# Substitutions in a minibinder against an Aquimarina response regulator

Target, a response regulator from Aquimarina (possibly a single domain of it): MLKPINILISEDENLNFVLLQKLLQRIIKSPLNIQHAINGKEAVEFCTQDTDLILMDIEMPIMNGFDASEILKQRYPNIPIIIQTAHCSKDHRLKAKKLGCNAFLAKPIIRKDFESLVSYILPAVAAC

Starting minibinder, 86 residues: MTEEEVKEIIREVLKEAEKLKKDDEVAAEVKIPGTGIIVQMSFYDDPEDNQFLGQVVIKDKGKTISSYSLLVKNLNDIILRRRPIQ

Predicted starting complex, target first:
């Protein structure tokens, strides 16, 4: 009866992608499908109505994560987006709130904070 | 700060974490004496591949000036990949 959890990770740096993948695999016991987008354009392309969570790095070249998040929130307003950034400026926080992004996660990511946030946003993993 | 200076800080943090027997995550914040520079880091122990994965953020008076993704195979084999800041 367990449905796969579909997570889209938008991250242009492979080491960060592997980090996020391993963190998710630690906390999610259900079948887990992870899709990797290396820029905002791919994130917009790969996202579907079956996507359960988007992890968005806003410091990507080509299409930054705010631009991609704006498009994705217009298309899929109910899919939660967690923004990741090393830049915790007031302007970035206000922009994320204005777009309706569900959370803002500062780098360097602390594992316990990440796990708590994902469990809060995805009730299905709260059984962990 | 140079990449080698960052790697040296990483080595010191990992040596200290080993002495404290922390199992699977290291998080540290190091202030550079005589400056407003703070080096924030986290590591995830990846025993499957016998390595640490992590991130480093360098701030000057609260403003991020550098960001890296991090792979540590051992204390003599540290890979930093600079992230765009602009």
């Amino acid at each position: 009866m367990l449905k796969p959890i579909n997570i889209l990770i938008s991250e242009d740096e492979n080491l960060n992608f592997v980090l996020l993948q391993k963190l998710l695999q630690r906390i999610i016991k259900s079948p887990l499908n992870i899709q990797h987008a290396i820029n905002g354009k791919e994130a917009v392309e790969f996202c579907t109505q079956d996507t359960d969570l988007i992890l968005m790095d806003i410091e990507m070249p080509i299409m930054n994560g705010f631009d991609a998040s704006e498009i994705l929130k217009q298309r899929y307003p109910n899919i939660p987006i967690i923004i990741q950034t090393a830049h915790c400026s007031k302007d970035h926080r206000l922009k994320a709130k204005k777009l309706g992004c569900n959370a803002f996660l500062a780098k360097p990511i602390i594992r316990k904070d990440f796990e708590s946030l994902v469990s809060y946003i995805l009730p299905a993993v709260a059984a962990c | 700060m140079t990449e080698e200076e960052v790697k040296e800080i990483i080595r010191e943090v990992l040596k200290e974490a080993e002495k404290l027997k922390k199992d699977d995550e290291v998080a540290a914040e190091v202030k550079i004496p005589g400056t407003g520079i703070i080096v924030q880091m986290s590591f995830y122990d990846d025993p499957e591949d016998n390595q640490f994965l992590g991130q480093v953020v360098i701030k000057d008076k609260g403003k991020t000036i550098s960001s890296y993704s991090l792979l540590v195979k051992n204390l003599n084999d540290i890979i930093l990949r600079r992230r765009p800041i602009q």

The binder lays its strands across a hydrophobic patch formed by target helix residues L15, V18, L19 and L23 and loop residues P108, I109 and I110. The target's basic K22, R26 and R111 line one side, and its acidic E11, D12 and E13 another.

All structures and binding effects here are computed, and none has been tested by experiment. Each mutant is made from the working design, the best so far, and compared with it.

## Q40K and Q55V

Binder Q40 rests on target P108. Binder Q55 lies against target L19 and K107 to I109, hydrogen bonding to N16 and the I109 backbone. This mutant's predicted affinity is far below that of the starting design. It has no reliable bound arrangement to inspect, but valine cannot make glutamine's side-chain hydrogen bonds, which may contribute.

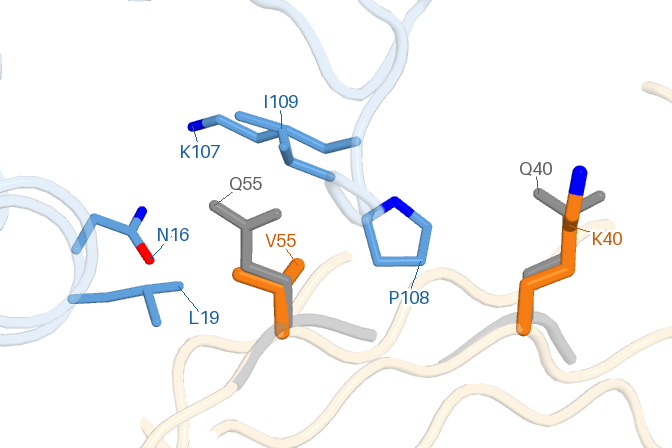
Q55V and Q40K near target N16, L19 and K107 to I109, with old side chains gray, new ones orange and target residues blue. These views use one predicted model apiece and draw its polar contacts as dashes; a bond that most other predictions lack is treated as absent in the text.

## E25K and A27Q

On the binder's first strand, E25 touches target I110 and forms a salt bridge and backbone hydrogen bond with R111, while A27 grazes I110. The predicted outcome for binding is essentially no change. K25 still touches R111 but loses both bonds, and Q27 settles against I110, so losses and gains may cancel.

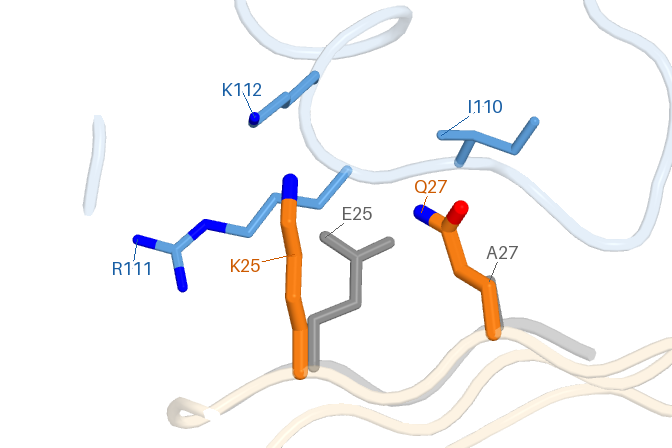
E25K and A27Q beside target I110, R111 and K112.

## A27T

Binder A27 only just reaches target I110. According to the model, A27T leaves binding about the same. Threonine makes similarly faint contact, perhaps because it adds little reach.

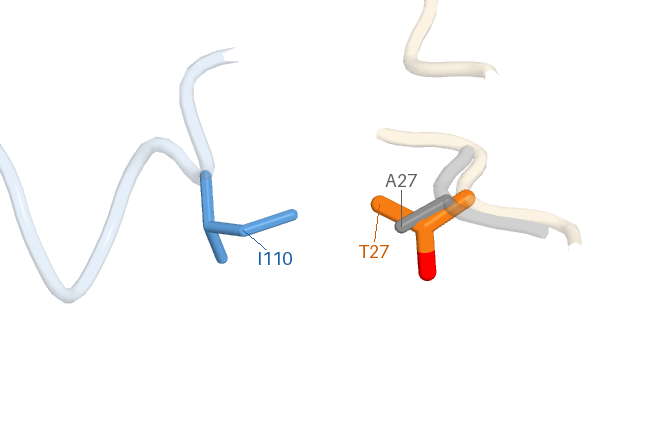
A27T beside target I110.

## Y44D

Binder Y44, on the second strand, lies against target L19, K22, L23 and R111. Predicted affinity with Y44D roughly matches the working design. D44 gives up the leucine and K22 contacts, and nearby salt bridges disappear, but its own new salt bridge to R111 may compensate.

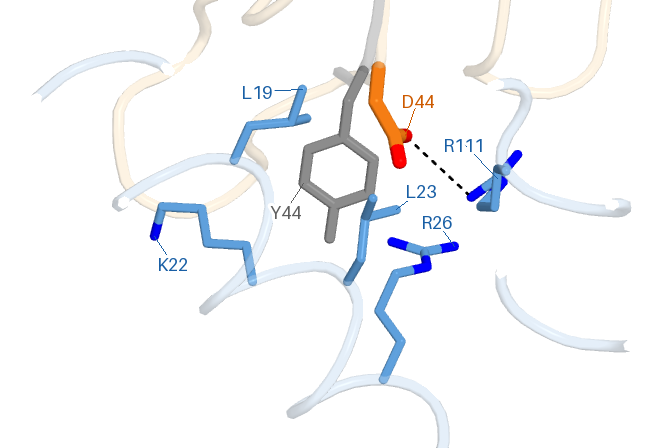
Y44D with target L19, K22, L23, R26 and R111.

## A27N and S42A

Binder A27 skims target I110, and binder S42, on the second strand, hydrogen bonds to the target I109 backbone. The predicted outcome is an improvement, and this mutant becomes the working design. N27 meets I110 and A42 sits on target P108, while binder Y44 takes over from E25 in bonding to the target R111 backbone. A closer fit along this loop is plausible, though neither substitution can be credited alone.

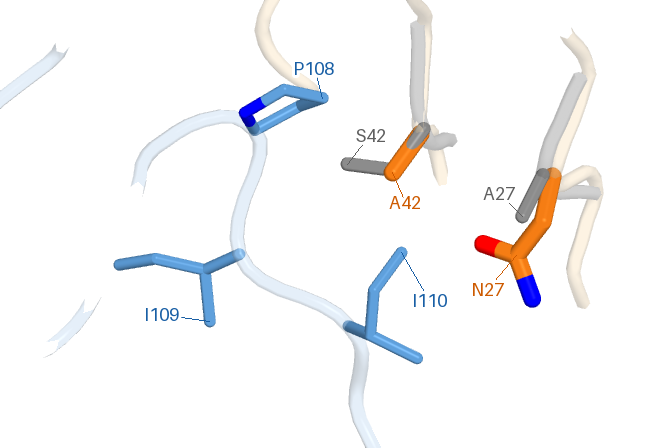
S42A and A27N along target P108, I109 and I110.

## D46M and Q55K

Binder D46 forms a salt bridge with target K22, and binder Q55 bonds to target N16 and the I109 backbone. In the model, the pair sharply decreases binding. No dependable placement emerges, so the cause is uncertain. Both mutants that replace Q55 fare badly, which suggests that its neutral amide suits the space between the target's helix and loop.

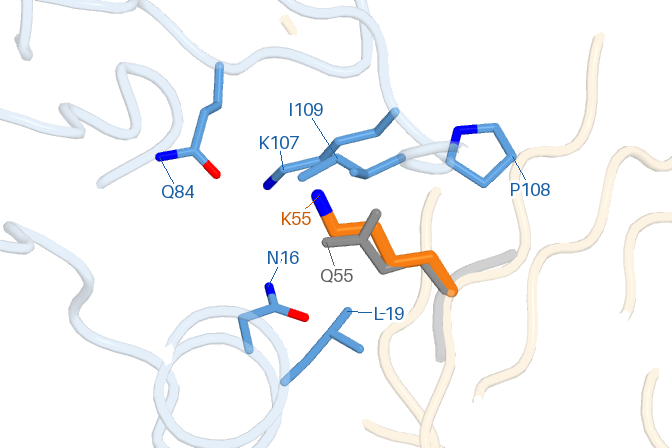
Q55K overlaid on the earlier design's pose, among target N16, L19, Q84 and K107 to I109.

## L53Q

Binder L53, on the third strand, nestles against target V18, L19 and K22. With L53Q, predicted affinity falls relative to the working design. Glutamine only brushes these residues, and binder E48 and D49 lose their salt bridges to K22. A polar amide is probably a poor cover for this greasy helix face.

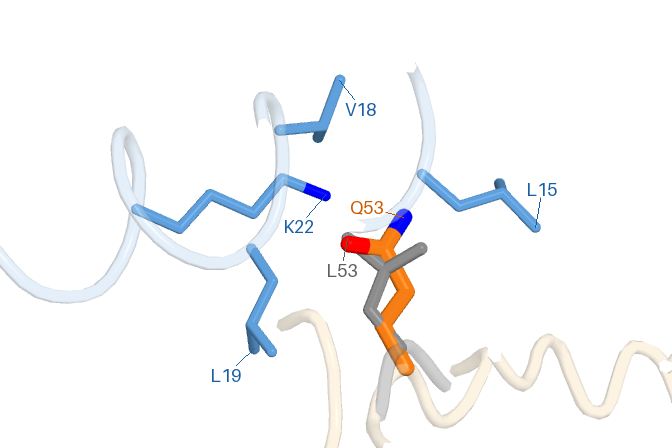
L53Q facing target L15, V18, L19 and K22.

## L71I

Binder L71, on the fourth strand, contacts target L15. The computed result of L71I is a decline in binding. I71 still touches L15, but binder L53 leaves target V18, and the hydrogen bond to the target R111 backbone passes from binder Y44 back to E25. Branching nearer the backbone may shift how the sheet sits.

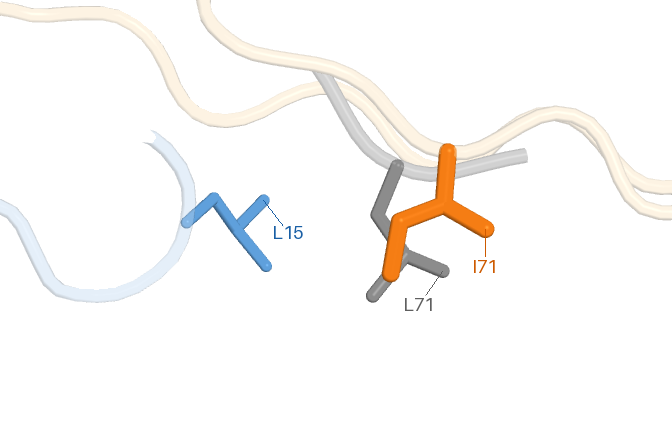
L71I beside target L15.

## R81W and P84V

Binder R81, on the fifth strand, lies along target E13 and L15 and pairs with the charge of E13. Binder loop residue P84 grazes target E59. The model indicates that these substitutions greatly decrease binding. W81 hardly reaches E13 or L15, and V84 has no lasting contact. Losing a flexible cation at the acidic edge is a likely cause, although P84V may share responsibility.

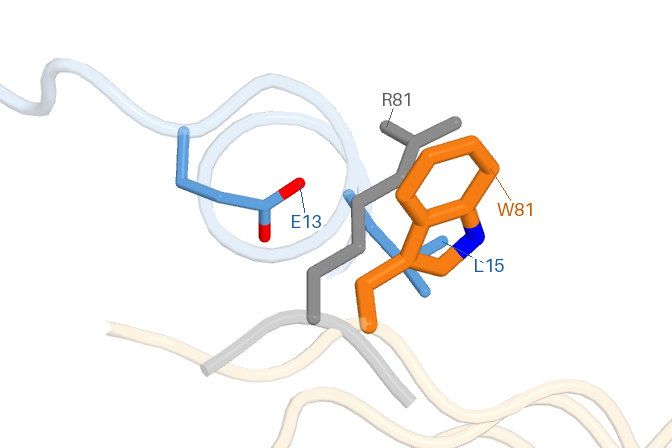
R81W with target E13 and L15.

## E25R and D45L

Binder E25 forms a salt bridge with target R111, and binder D45 lightly touches target R26. The mutant's predicted affinity is about level with the working design. R25 stays against R111 despite their like charges, and L45 makes no steady contact. As with E25K, the salt bridge appears dispensable.

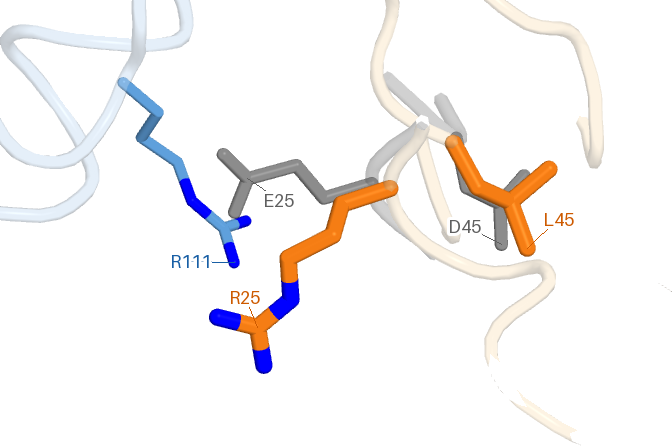
E25R and D45L with target R111.

## Y44W and D49L

Binder Y44 now touches target L19 and R111 and bonds to the I109 and R111 backbone, while binder D49 pairs with target K22. The expected outcome is weaker binding. W44 contacts target L19, L23 and R111 without those hydrogen bonds, L49 touches K22 without a salt bridge, and binder R81 loses its bridge to target E13. The added hydrophobic bulk apparently does not repay these polar losses.

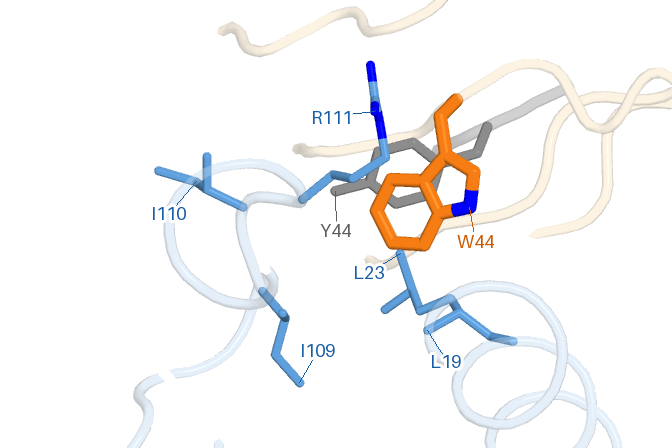
Y44W among target L19, L23 and I109 to R111.

## L20A and D46F

Binder L20, in the first helix, has no steady target contact, while D46, on the second strand, pairs with target K22. According to the model, these substitutions increase binding, and both enter the working design. F46 spreads over target L19, K22 and R26. Its ring probably benefits from covering the leucine and the carbon chains of the basic residues, though an indirect effect of L20A cannot be excluded.

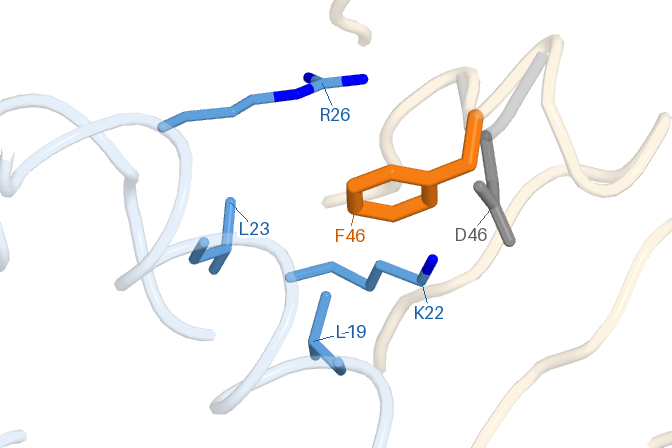
D46F with target L19, K22, L23 and R26.

## L53F and G54F

Binder L53 sits on target V18 and L19, and its neighbour G54 skirts target N16 and L19. Predicted affinity drops far below the working design. F53 retains the helix contacts and adds target K22, but F54 finds no steady partner, and binder E25, N27 and Y44 lose interactions with target I110 or R111. The adjacent rings may be too bulky for the sheet to meet helix and loop together.

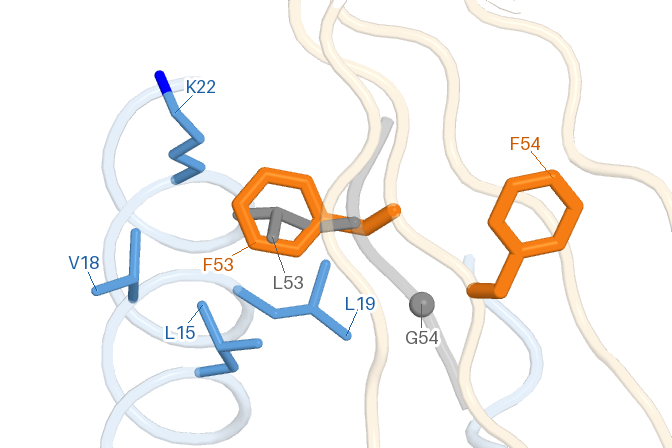
L53F and G54F near target L15, V18, L19 and K22.

## Q40L

Binder Q40, on the second strand, leans on target P108. The modelled outcome of Q40L is no appreciable change in binding. Leucine makes the same contact, suggesting that the amide is unnecessary here.

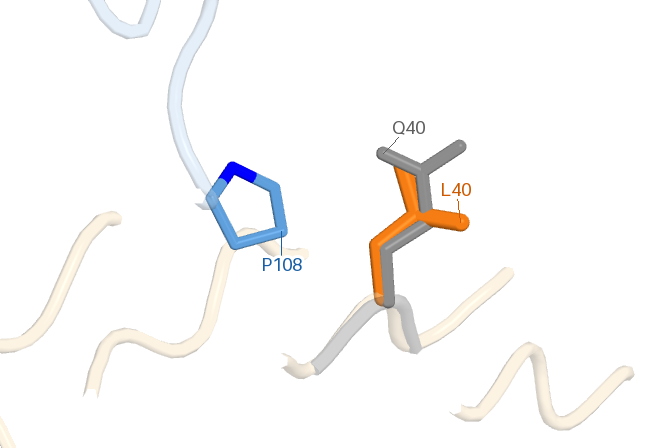
Q40L beside target P108.

## P47L and R81K

Binder loop residue P47 grazes target R26, and binder R81 contacts target L15 and forms a salt bridge with E13. In the model, the pair leaves binding largely unaffected. L47 brushes target K22, while K81 stays against E13 and L15 without the salt bridge. A long, positive side chain may suffice, although contacts gained by binder F46 and S69 could mask a cost.

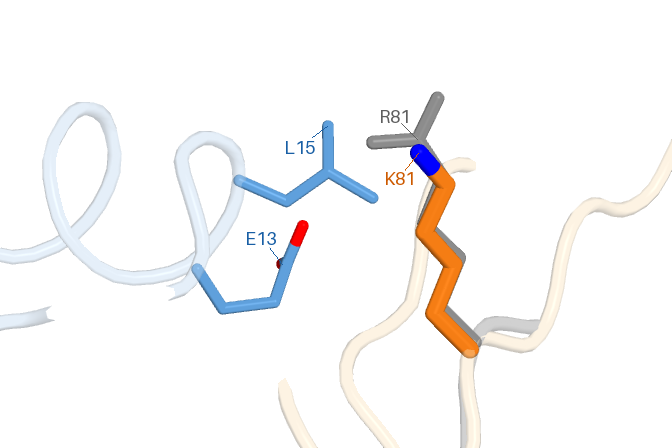
R81K with target E13 and L15.

## M41F and F46L

Binder M41 is in marginal contact with target P108, and binder F46 covers target L19, K22 and R26. This mutant's predicted affinity is much lower than that of the working design. F41 remains marginal, L46 reaches only K22, and binder D45, E48 and D49 lose polar links to the target helix. This fits a role for the broad ring at position 46, but M41F could also disturb the binder's fold.

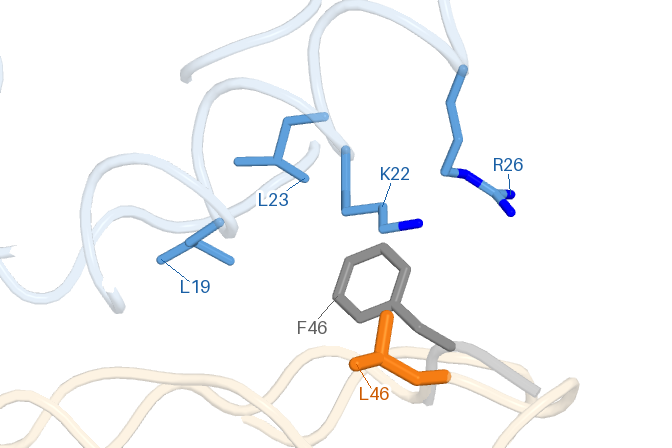
F46L with target L19, K22, L23 and R26.

## S69A

Binder S69, on the fourth strand, hydrogen bonds to target E13 and touches L15. The predicted outcome of S69A is an improvement in binding, and it is carried forward. A69 fits against both residues, and binder R83 no longer sits close to the like charge of target K107. The serine's hydrogen bond may have been worth less than the cost of stripping water from its hydroxyl.

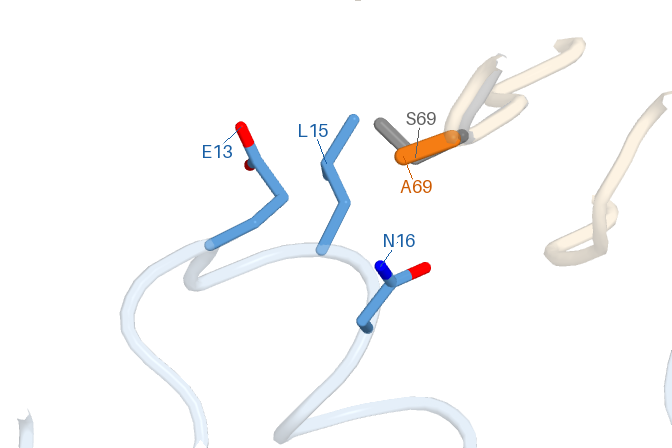
S69A with target E13, L15 and N16.

## L20A, A27N, S42A, D46F and S69A together

The best design overall carries these five substitutions. It is predicted to bind far better than the starting design, and its interface is modelled with confidence.

Final sequence: MTEEEVKEIIREVLKEAEKAKKDDEVNAEVKIPGTGIIVQMAFYDFPEDNQFLGQVVIKDKGKTISSYALLVKNLNDIILRRRPIQ

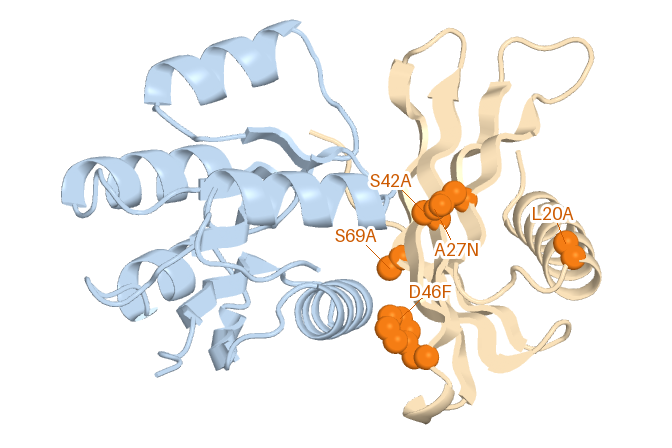
The final complex, with the target pale blue, the binder pale orange and side chains that differ from the start as orange spheres.

## What this target wants from a binder

Along the target helix, the predictions favor hydrophobic side chains of particular shapes: binder F46 across target L19, K22 and R26, binder L53 on target V18 and L19, and binder L71 and a small A69 on target L15. Toward the target's P108 to R111 loop, they favor keeping the hydrogen-bonding amide of binder Q55 and pairing A42 with N27. Binder Y44 bonds to that loop's backbone, although aspartate is tolerated there in the starting design. Near target E13, they favor a long cation at binder position 81. Binder positions 25 and 40 appear more forgiving, accepting charge reversal and leucine respectively.

In the binder, the predictions argue against polar glutamine at 53 and β-branched isoleucine at 71. They also disfavor replacing Q55, shrinking F46, crowding 53 and 54 with rings, and placing tryptophan at 44 or 81, though each of these lessons rests on paired substitutions and is less certain.